# Fitting an antibody to an acidic face of an aminoacyl-tRNA hydrolase

This site posed a mixed chemical problem. The target's carboxylates (E24, D28, D68, E83, E130) needed polar partners, while its rings (Y64, F76, Y78, H80) offered surfaces for packing. The target was an aminoacyl-tRNA hydrolase from Vequintavirinae, or possibly one domain of it, and the binder was an antibody Fv.

Target sequence: MYFLVNQYIMGIQAGIQPGHAACELLADYWDEPRDNPKVKLIEQWLKKDKTFIVLDGGYQQRMYEFADKIPSSIPFAYFHEEEDALNGALTAIAFVLPDYFYDVKLDEDGEAPAGYFEEGDFCQWVDFTETERNFITELKKFHLKRG

Starting Fv: VH: QVQLQQSDAELVKPGASVKISCKASGYNANKHNMHWAKQKPEQGLEWIGYILPESGYIKYNEKFKGKATLTADKSSSTAYMQLNSLTSEDSAVYFCKRTNIDHWGQGTTLTVSS VL: DIQMTQSPASLSVSVGETVTITCRASENVYEELAWYQQKQGKSPQLLVYAASILADGVPSRFSGSGSGTQYSLKINSLQSEDFGSYYCQHLYETPYTFGGGTRLEIK

Folding the sequences together gives this model.
């Protein structure tokens, strides 16, 4: 599961705020049908990997603008603090991507790779879709959150 | 069950203002963007903007800035769109919809007539 | 702003025929494209999202395809309940503009 965390969230809160956003995302899909493609992504993460990838999201306006670019096939959730904490600021966004996004790096020109090797009975090359390549490019503009 | 219930049709005079409501039920409405769209008779649809009720964050289509004002009441799970300085060009059916590209309200017909 | 050009504007066809409706974007929308059906006097209903993913409960005679700036909705073996208006909308970046619509009428 991937997270953008607000740049002003530091220390232990950089772990807590993603946890809240993850709970919001799970709650949103709690009663959804199992054949929903977004539910399948969430279940794959929940039952197999459970990895958190925590990125520095910058300030909240940049995080909202990124959220507008999350593909419609990708489940995501906002987390905002309470009004009496940080004036209800957007502190985290959680989203789940297919497992083949892990370890993806931009090429020398700063562009997403054309595809990946899918492991199974034999390694096969699979092309990223145009949507996936564009989103990888946007996603890789963010770096890991420094604790 | 997700439902978006909009306020009744409005007949108003030019220069007036109107406030259209959209009451959400069957999901946590405060956590999701609420979008608004305009449809003129026999014309296409126009996207107006969205509001996230939890934070009050709003994104407008630039064409509708100054014409439309989006608000939300978190306690009643109701989103509002106010339209100002009405002209005959504002006569249309207005829809609210949930961000996940599904579930539209039933529409509110606005007629601006002298 | 990204403009969506939808064609044809209207189409008269018979039950059992196959129909294709197209949308062209002025810029790449990266397959963030939805198709809606609207029956007269009703709200639009989602048919397809992400260019090719059928919405829940939509019959398999509907299919979406396309990439870049060119997208299509195909209806195989048209049924009487399929007559109405059809709209595309891109969801890549705000403003989320719609196509001009296609009215599908019985011949």
């Amino acid at each position: 599961m991937y997270f953008l965390v607000n740049q002003y969230i530091m220390g232990i809160q950089a772990g807590i705020q993603p946890g809240h956003a993850a709970c919001e995302l799970l709650a949103d899909y709690w009663d959804e049908p199992r054949d929903n493609p977004k539910v399948k992504l969430i279940e794959q993460w929940l039952k197999k990997d459970k990895t958190f990838i925590v990125l520095d999201g910058g300030y909240q306006q940049r995080m909202y603008e990124f959220a507008d670019k999350i593909p419609s096939s990708i489940p995501f959730a906002y987390f905002h603090e309470e009004e009496d904490a940080l004036n209800g600021a957007l502190t985290a966004i959680a989203f789940v991507l297919p497992d083949y996004f892990y370890d993806v790096k931009l090429d020398e020109d700063g562009e997403a790779p054309a595809g990946y090797f899918e492991e199974g009975d034999f390694c096969q090359w699979v092309d990223f879709t145009e949507t996936e390549r564009n989103f990888i490019t946007e996603l890789k503009k963010f770096h890991l959150k420094r604790g | 069950q997700v439902q978006l219930q909009q306020s009744d049709a409005e007949l108003v005079k030019p220069g007036a203002s109107v406030k259209i409501s959209c009451k959400a039920s069957g999901y946590n409405a405060n956590k999701h963007n609420m979008h608004w769209a305009k449809q003129k008779p026999e014309q296409g649809l126009e996207w107006i903007g969205y509001i996230l009720p939890e934070s009050g964050y709003i994104k407008y289509n630039e064409k509708f800035k100054g014409k439309a004002t989006l608000t939300a009441d978190k306690s009643s799970s109701t989103a509002y769109m106010q339209l100002n300085s009405l002209t005959s060009e504002d006569s249309a059916v207005y829809f609210c919809k949930r961000t996940n590209i599904d579930h539209w309200g039933q529409g509110t017909t606005l007629t601006v007539s002298s | 702003d990204i403009q969506m050009t939808q064609s044809p504007a209207s189409l008269s066809v018979s039950v059992g025929e196959t129909v294709t409706i197209t949308c062209r974007a002025s810029e790449n929308v990266y397959e963030e494209l939805a198709w809606y059906q609207q029956k007269q006097g009703k709200s639009p209903q989602l048919l397809v999202y992400a260019a090719s993913i059928l919405a829940d409960g939509v019959p398999s005679r509907f299919s979406g395809s396309g990439s870049g700036t060119q997208y299509s909705l195909k209806i195989n073996s048209l049924q009487s309940e399929d007559f109405g208006s059809y709209y595309c909308q891109h969801l890549y970046e705000t403003p989320y503009t719609f196509g001009g619509g296609t009215r599908l009428e019985i011949k």

The structures were predicted, and every binding outcome was computed from them rather than measured. Numbering is sequential along each chain, and the template means the best design at that point.

## Step 1: heavy-chain M34L and N100Q

Heavy-chain M34, in CDR-H1, had no stable target contact, and N100, in CDR-H3, grazed target K38. With M34L and N100Q, the binder was predicted to bind more avidly, and this became the template. L34 still made no contact, while Q100 hydrogen-bonded to target Y29. The longer amide may have supplied useful reach, though the mutations were not separated.

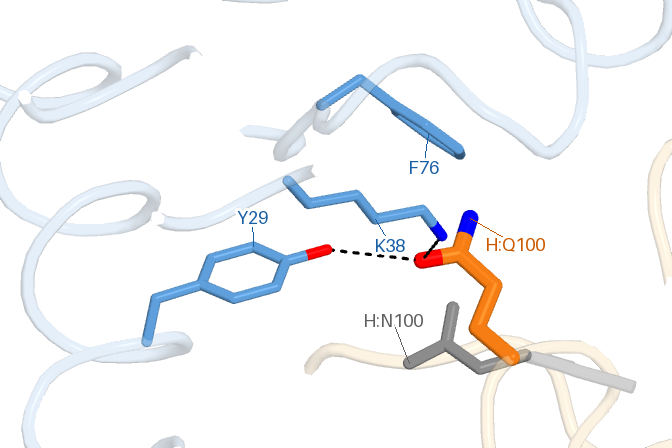
Heavy-chain N100Q with target Y29, K38 and F76, showing the old side chain in gray, the new in orange and the target in blue. Here and below, any dashes link polar atoms that lie close in one sampled model; a bond that most other predictions lack is treated as absent in the text.

## Step 2: heavy-chain N33L

Heavy-chain N33, in CDR-H1, hydrogen-bonded to target Y78. N33L was computed to be about equivalent to the template and was not kept. Leucine only brushed Y78, so the hydrogen bond seemed dispensable, at least with a similarly sized replacement.

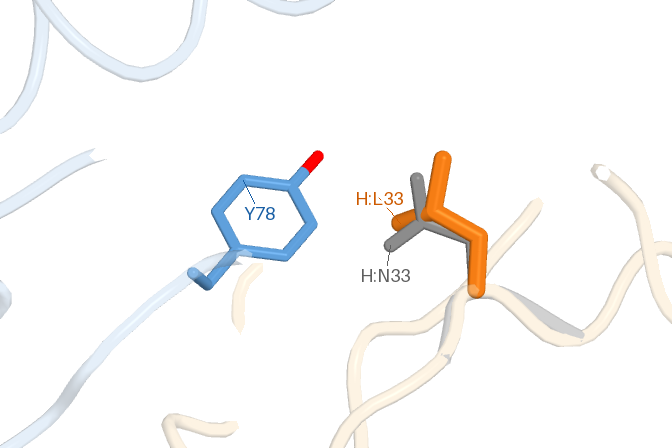
Heavy-chain N33L beside target Y78.

## Step 3: heavy-chain N33S

N33S put serine in place of the same partner of target Y78. Predicted affinity was far lower, and the template stood. Serine made no lasting contact, and heavy-chain H32 stopped packing on target D28. Since leucine was tolerated, filling this space probably mattered more than polarity.

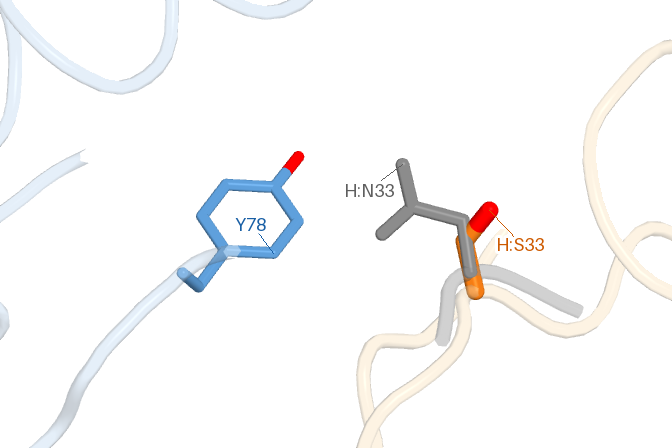
Heavy-chain N33S beside target Y78.

## Step 4: heavy-chain T99H

Heavy-chain T99, in CDR-H3, had no stable target contact. Once T99H was introduced, the modelled interaction strengthened, and the mutation was carried forward. Histidine just reached target F76. It may have added a little packing, but so light a contact explained the gain only weakly.

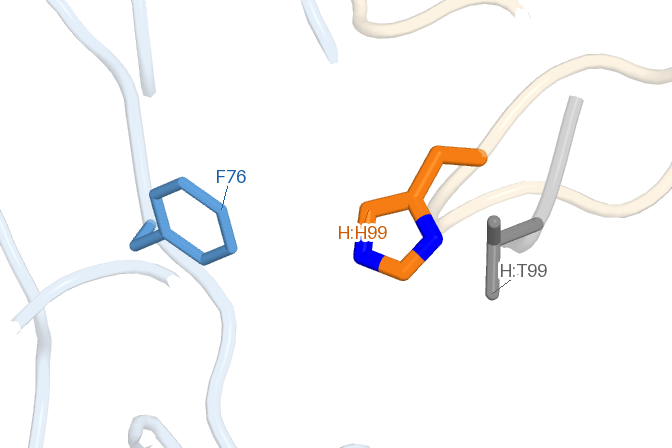
Heavy-chain T99H near target F76.

## Step 5: heavy-chain L52Y

Heavy-chain L52, in CDR-H2, packed against target Y78 and H80. With L52Y, the binder was expected to bind less avidly, so leucine stayed. Tyrosine packed on both rings too, but the heavy chain lost E54's hydrogen bond to target H80 and K74's salt bridge to target E83. The rigid ring probably displaced its neighbours.

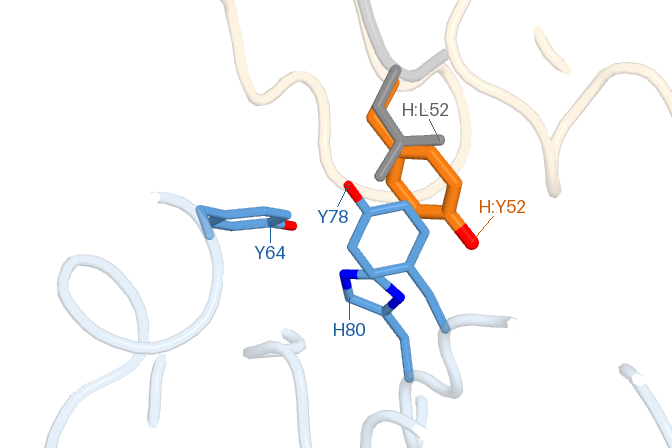
Heavy-chain L52Y among target Y64, Y78 and H80.

## Step 6: heavy-chain N33L and I101P

N33L returned, again replacing the partner of target Y78, alongside I101P in CDR-H3, where isoleucine packed on target Y29 and E32. The pair came out far worse than the template in predicted binding and was dropped.

L33 barely reached target Y78, and P101 only skimmed target E32. Heavy-chain Q100 lost its bond to the backbone of target F76 and traded a backbone bond to target K38 for a side-chain one, while light-chain E31 gained a bond to target T131. N33L had been neutral on an earlier template, making proline the likelier cause, perhaps through lost packing and a constrained loop.

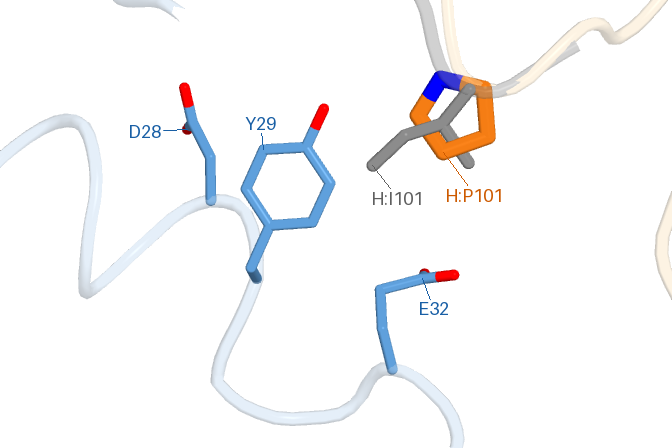
Heavy-chain I101P near target D28, Y29 and E32.

## Step 7: heavy-chain Q100V

Heavy-chain Q100 packed on target F76, bonded to that residue's backbone, and used its own backbone to bond to target K38. Q100V had lower predicted affinity and was set aside. Valine held no contact, heavy-chain I101 left target Y29 and E32, and light-chain A50 lost its backbone bond to target S72. The long amide apparently helped seat the whole loop.

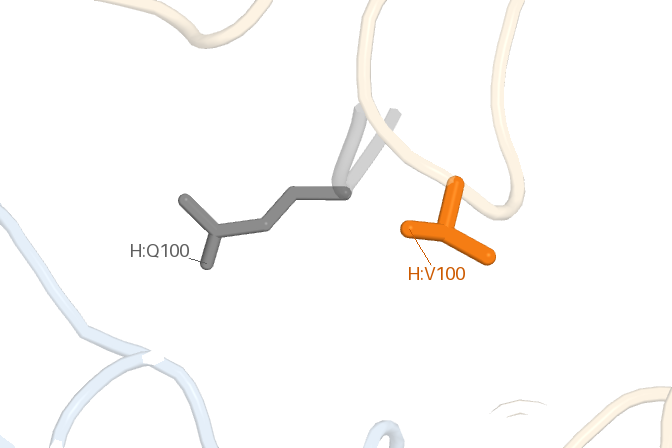
Heavy-chain Q100V, with the old binder laid onto the new pose and no target residue close enough to draw.

## Step 8: heavy-chain Y57V and K59N

In CDR-H2, heavy-chain Y57 hydrogen-bonded to target Q61 and packed on target Y64, while K59 formed a salt bridge with target D68. Once Y57V and K59N were introduced, the computed interaction weakened, and neither was retained. Valine kept only the Y64 packing, asparagine scarcely met D68, and heavy-chain L52 slipped off target H80. Either lost polar contact could have contributed.

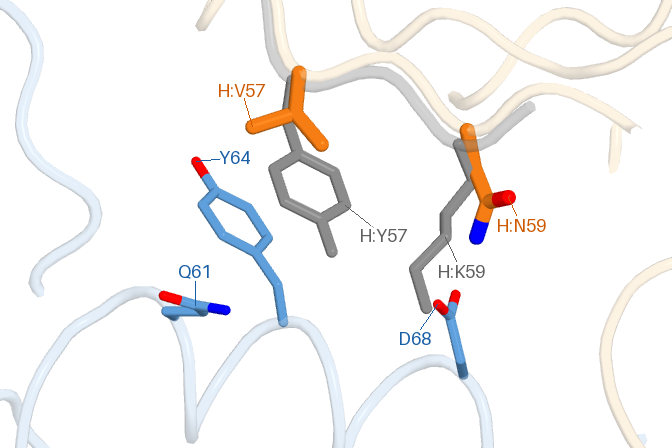
Heavy-chain Y57V and K59N with target Q61, Y64 and D68.

## Step 9: heavy-chain H99F and light-chain E93L

Heavy-chain H99 lightly touched target F76, and light-chain E93, in CDR-L3, grazed target K69. With H99F and E93L, the binder was predicted to bind much as before, leaving the template unchanged. Neither new residue held a contact. Heavy-chain L52 lost its packing on target H80, and light-chain A50 its bond to target S72. The added hydrophobic surface seemed to find no partner.

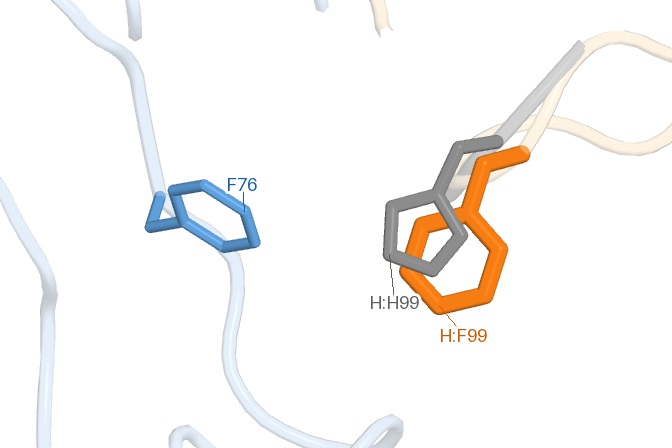
Heavy-chain H99F near target F76.

## Step 10: heavy-chain H32Y and light-chain Y30W

Heavy-chain H32, in CDR-H1, packed on and hydrogen-bonded to target D28. Light-chain Y30, in CDR-L1, packed on target E130 and N134 and bonded through its backbone to target T131. H32Y with Y30W was computed to bind far worse and was discarded. Both larger rings kept those contacts, and only the salt bridge from heavy-chain K74 to target E83 disappeared. The contacts did not explain so large a drop.

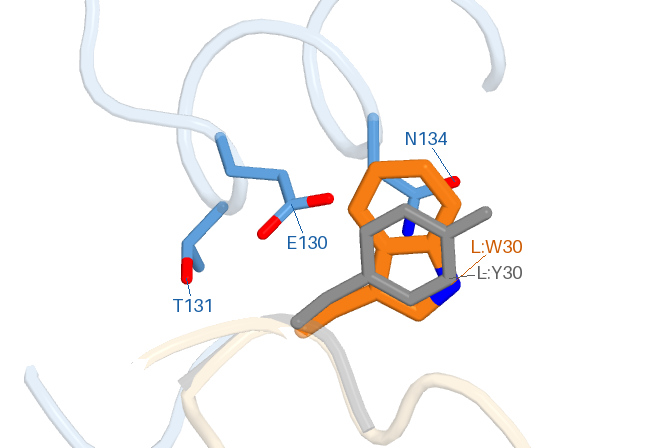
Light-chain Y30W against target E130, T131 and N134.

## Step 11: heavy-chain Y57A

Y57A alone removed the tyrosine that met target Q61 and Y64. Predicted affinity was lower, so tyrosine remained. Alanine still packed on Y64 but could not bond to Q61. As with valine, the missing ring and hydroxyl plausibly carried a cost.

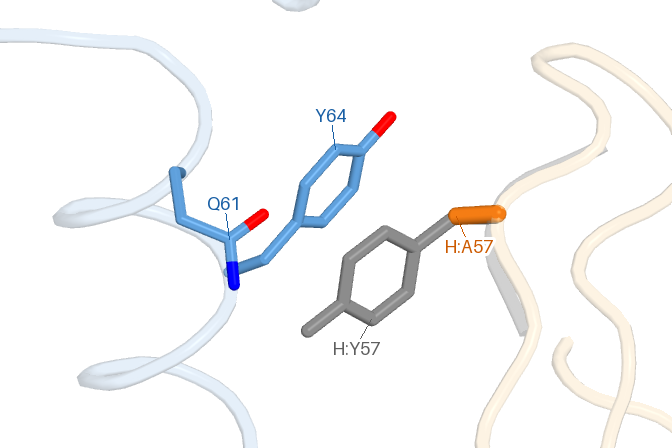
Heavy-chain Y57A with target Q61 and Y64.

## Step 12: light-chain E32S

Light-chain E32, in CDR-L1, packed on target P71 and S72 and hydrogen-bonded to both the side chain and backbone of S72. Once E32S was introduced, the predicted interaction weakened sharply, and the template stood. The variant could not be placed reliably on the target. Serine was presumably too short to replace glutamate's hold on that loop.

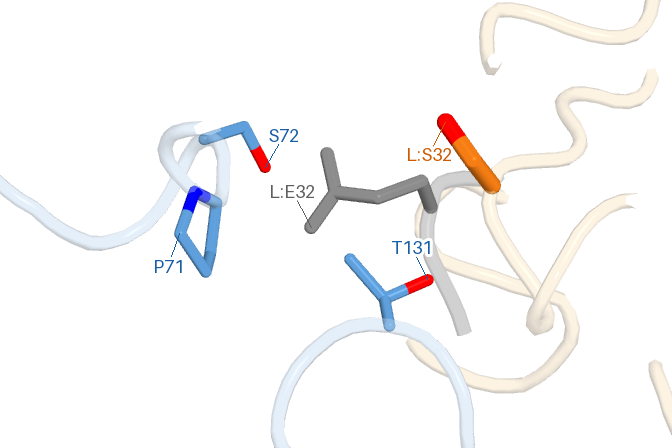
Light-chain E32S with target P71, S72 and T131.

## Step 13: heavy-chain L52Q

L52Q revisited the leucine lying on target Y78 and H80. The binder was expected to bind about as before, and the mutation was not adopted. Glutamine packed on both, reached target Y64 and hydrogen-bonded to H80, while heavy-chain I101 gained packing on target D28. However, heavy-chain E54 lost its bond to H80, S55 its packing there, and K31 its salt bridge to target E24. Gains and losses seemingly cancelled, with flexible glutamine fitting more easily than tyrosine.

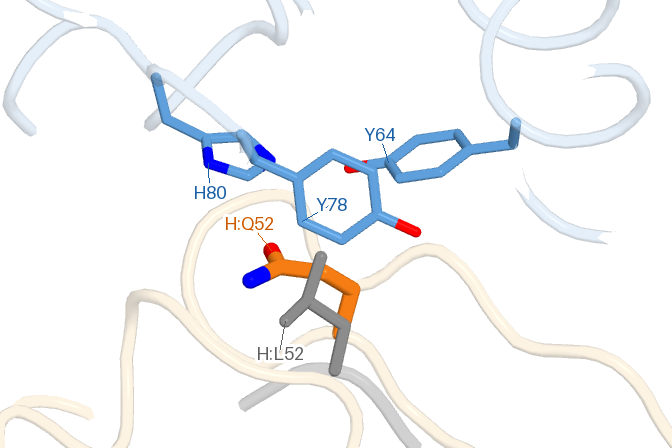
Heavy-chain L52Q among target Y64, Y78 and H80.

## Step 14: heavy-chain D102E

Heavy-chain D102, in CDR-H3, had no stable target contact. D102E improved on the template in predicted binding and replaced it. Glutamate made no contact either, but light-chain I53 now packed on target S73. The effect was probably indirect, perhaps a shift in how the loops sat.

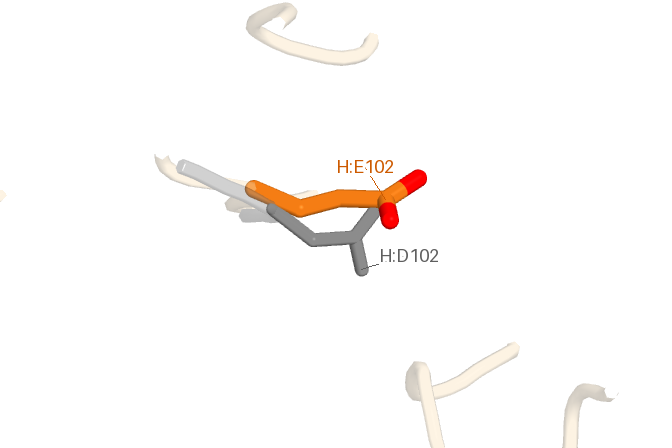
Heavy-chain D102E, with no target residue close enough to draw.

## Step 15: heavy-chain S55L and H99M

Heavy-chain S55, in CDR-H2, hydrogen-bonded to target Y64 and packed on target H80, while H99 now packed on target F76. With S55L and H99M, predicted affinity was far lower, and both were rejected. No trustworthy pose emerged. Leucine may have crowded serine's niche, but methionine's share could not be separated.

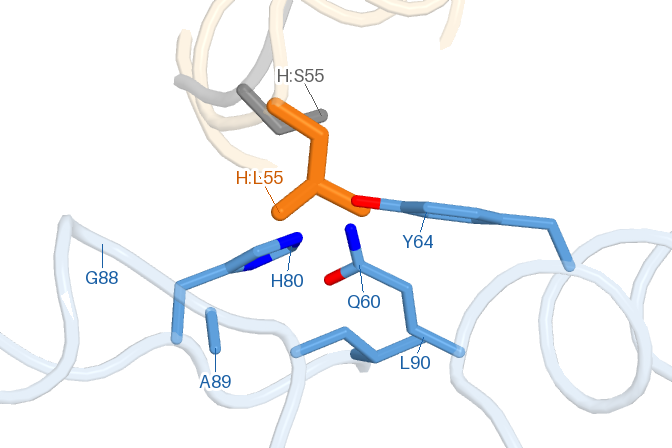
Heavy-chain S55L, with the variant laid onto the earlier pose near target Y64, H80 and L90.

## Step 16: heavy-chain N28D and light-chain V29I

Neither heavy-chain N28, in CDR-H1, nor light-chain V29, in CDR-L1, held a target contact. Once N28D and V29I were introduced, the modelled interaction persisted about unaltered, and the template was kept. Both stayed off the target. Light-chain E31 no longer lay close to the like-charged target E130, with no evident benefit.

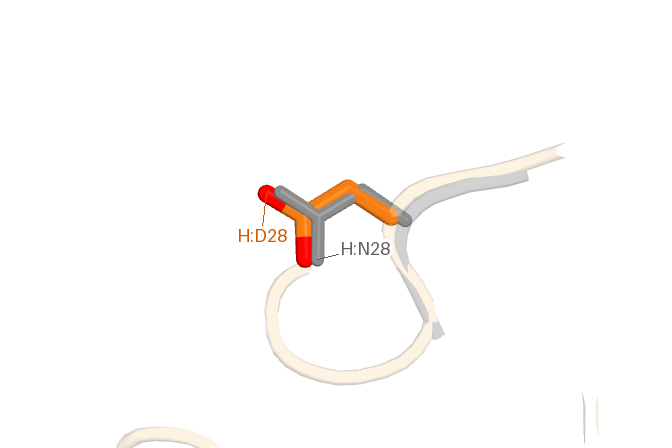
Heavy-chain N28D, with no target residue close enough to draw.

## The design with heavy-chain M34L, T99H, N100Q and D102E

The step 14 template was the best overall. It was predicted to bind far better than the starting Fv, with a confidently modelled interface.

Final Fv: VH: QVQLQQSDAELVKPGASVKISCKASGYNANKHNLHWAKQKPEQGLEWIGYILPESGYIKYNEKFKGKATLTADKSSSTAYMQLNSLTSEDSAVYFCKRHQIEHWGQGTTLTVSS VL: DIQMTQSPASLSVSVGETVTITCRASENVYEELAWYQQKQGKSPQLLVYAASILADGVPSRFSGSGSGTQYSLKINSLQSEDFGSYYCQHLYETPYTFGGGTRLEIK

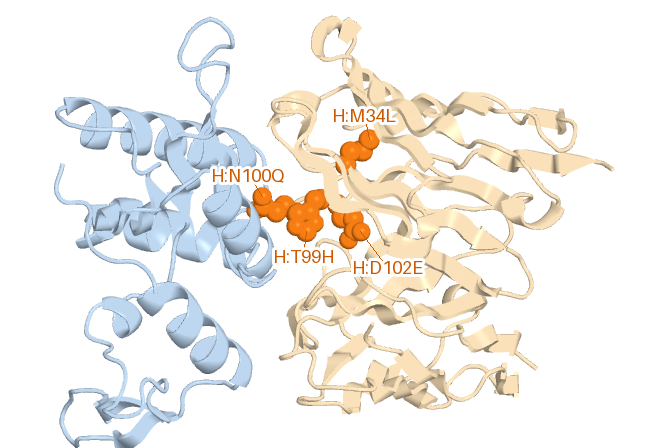
The final complex, with the target pale blue, the binder pale orange and the mutated side chains as orange spheres.

## What this target wants

In heavy-chain CDR-H3, the predictions favored H99 on target F76, a long amide at 100 reaching target Y29 and F76, and isoleucine at 101 against target D28, Y29 and E32. They also preferred glutamate to aspartate at 102, off the interface.

Elsewhere in the heavy chain, they favored medium-sized residues at 33 and 52 beside target Y78, and tyrosine at 57 on target Y64. The best model also kept S55 against target Y64 and H80, and K31, K59 and K74 paired with target E24, D68 and E83, though none was tested alone. In the light chain, the predictions favored E32 holding target S72, with Y30 lying on target E130 and N134.

They disfavored shortening heavy-chain 33, 57 or 100 or light-chain 32, and placing tyrosine at heavy-chain 52. Heavy-chain P101, L55 and Y32 and light-chain W30 were suspect too, but each appeared only in a paired mutation.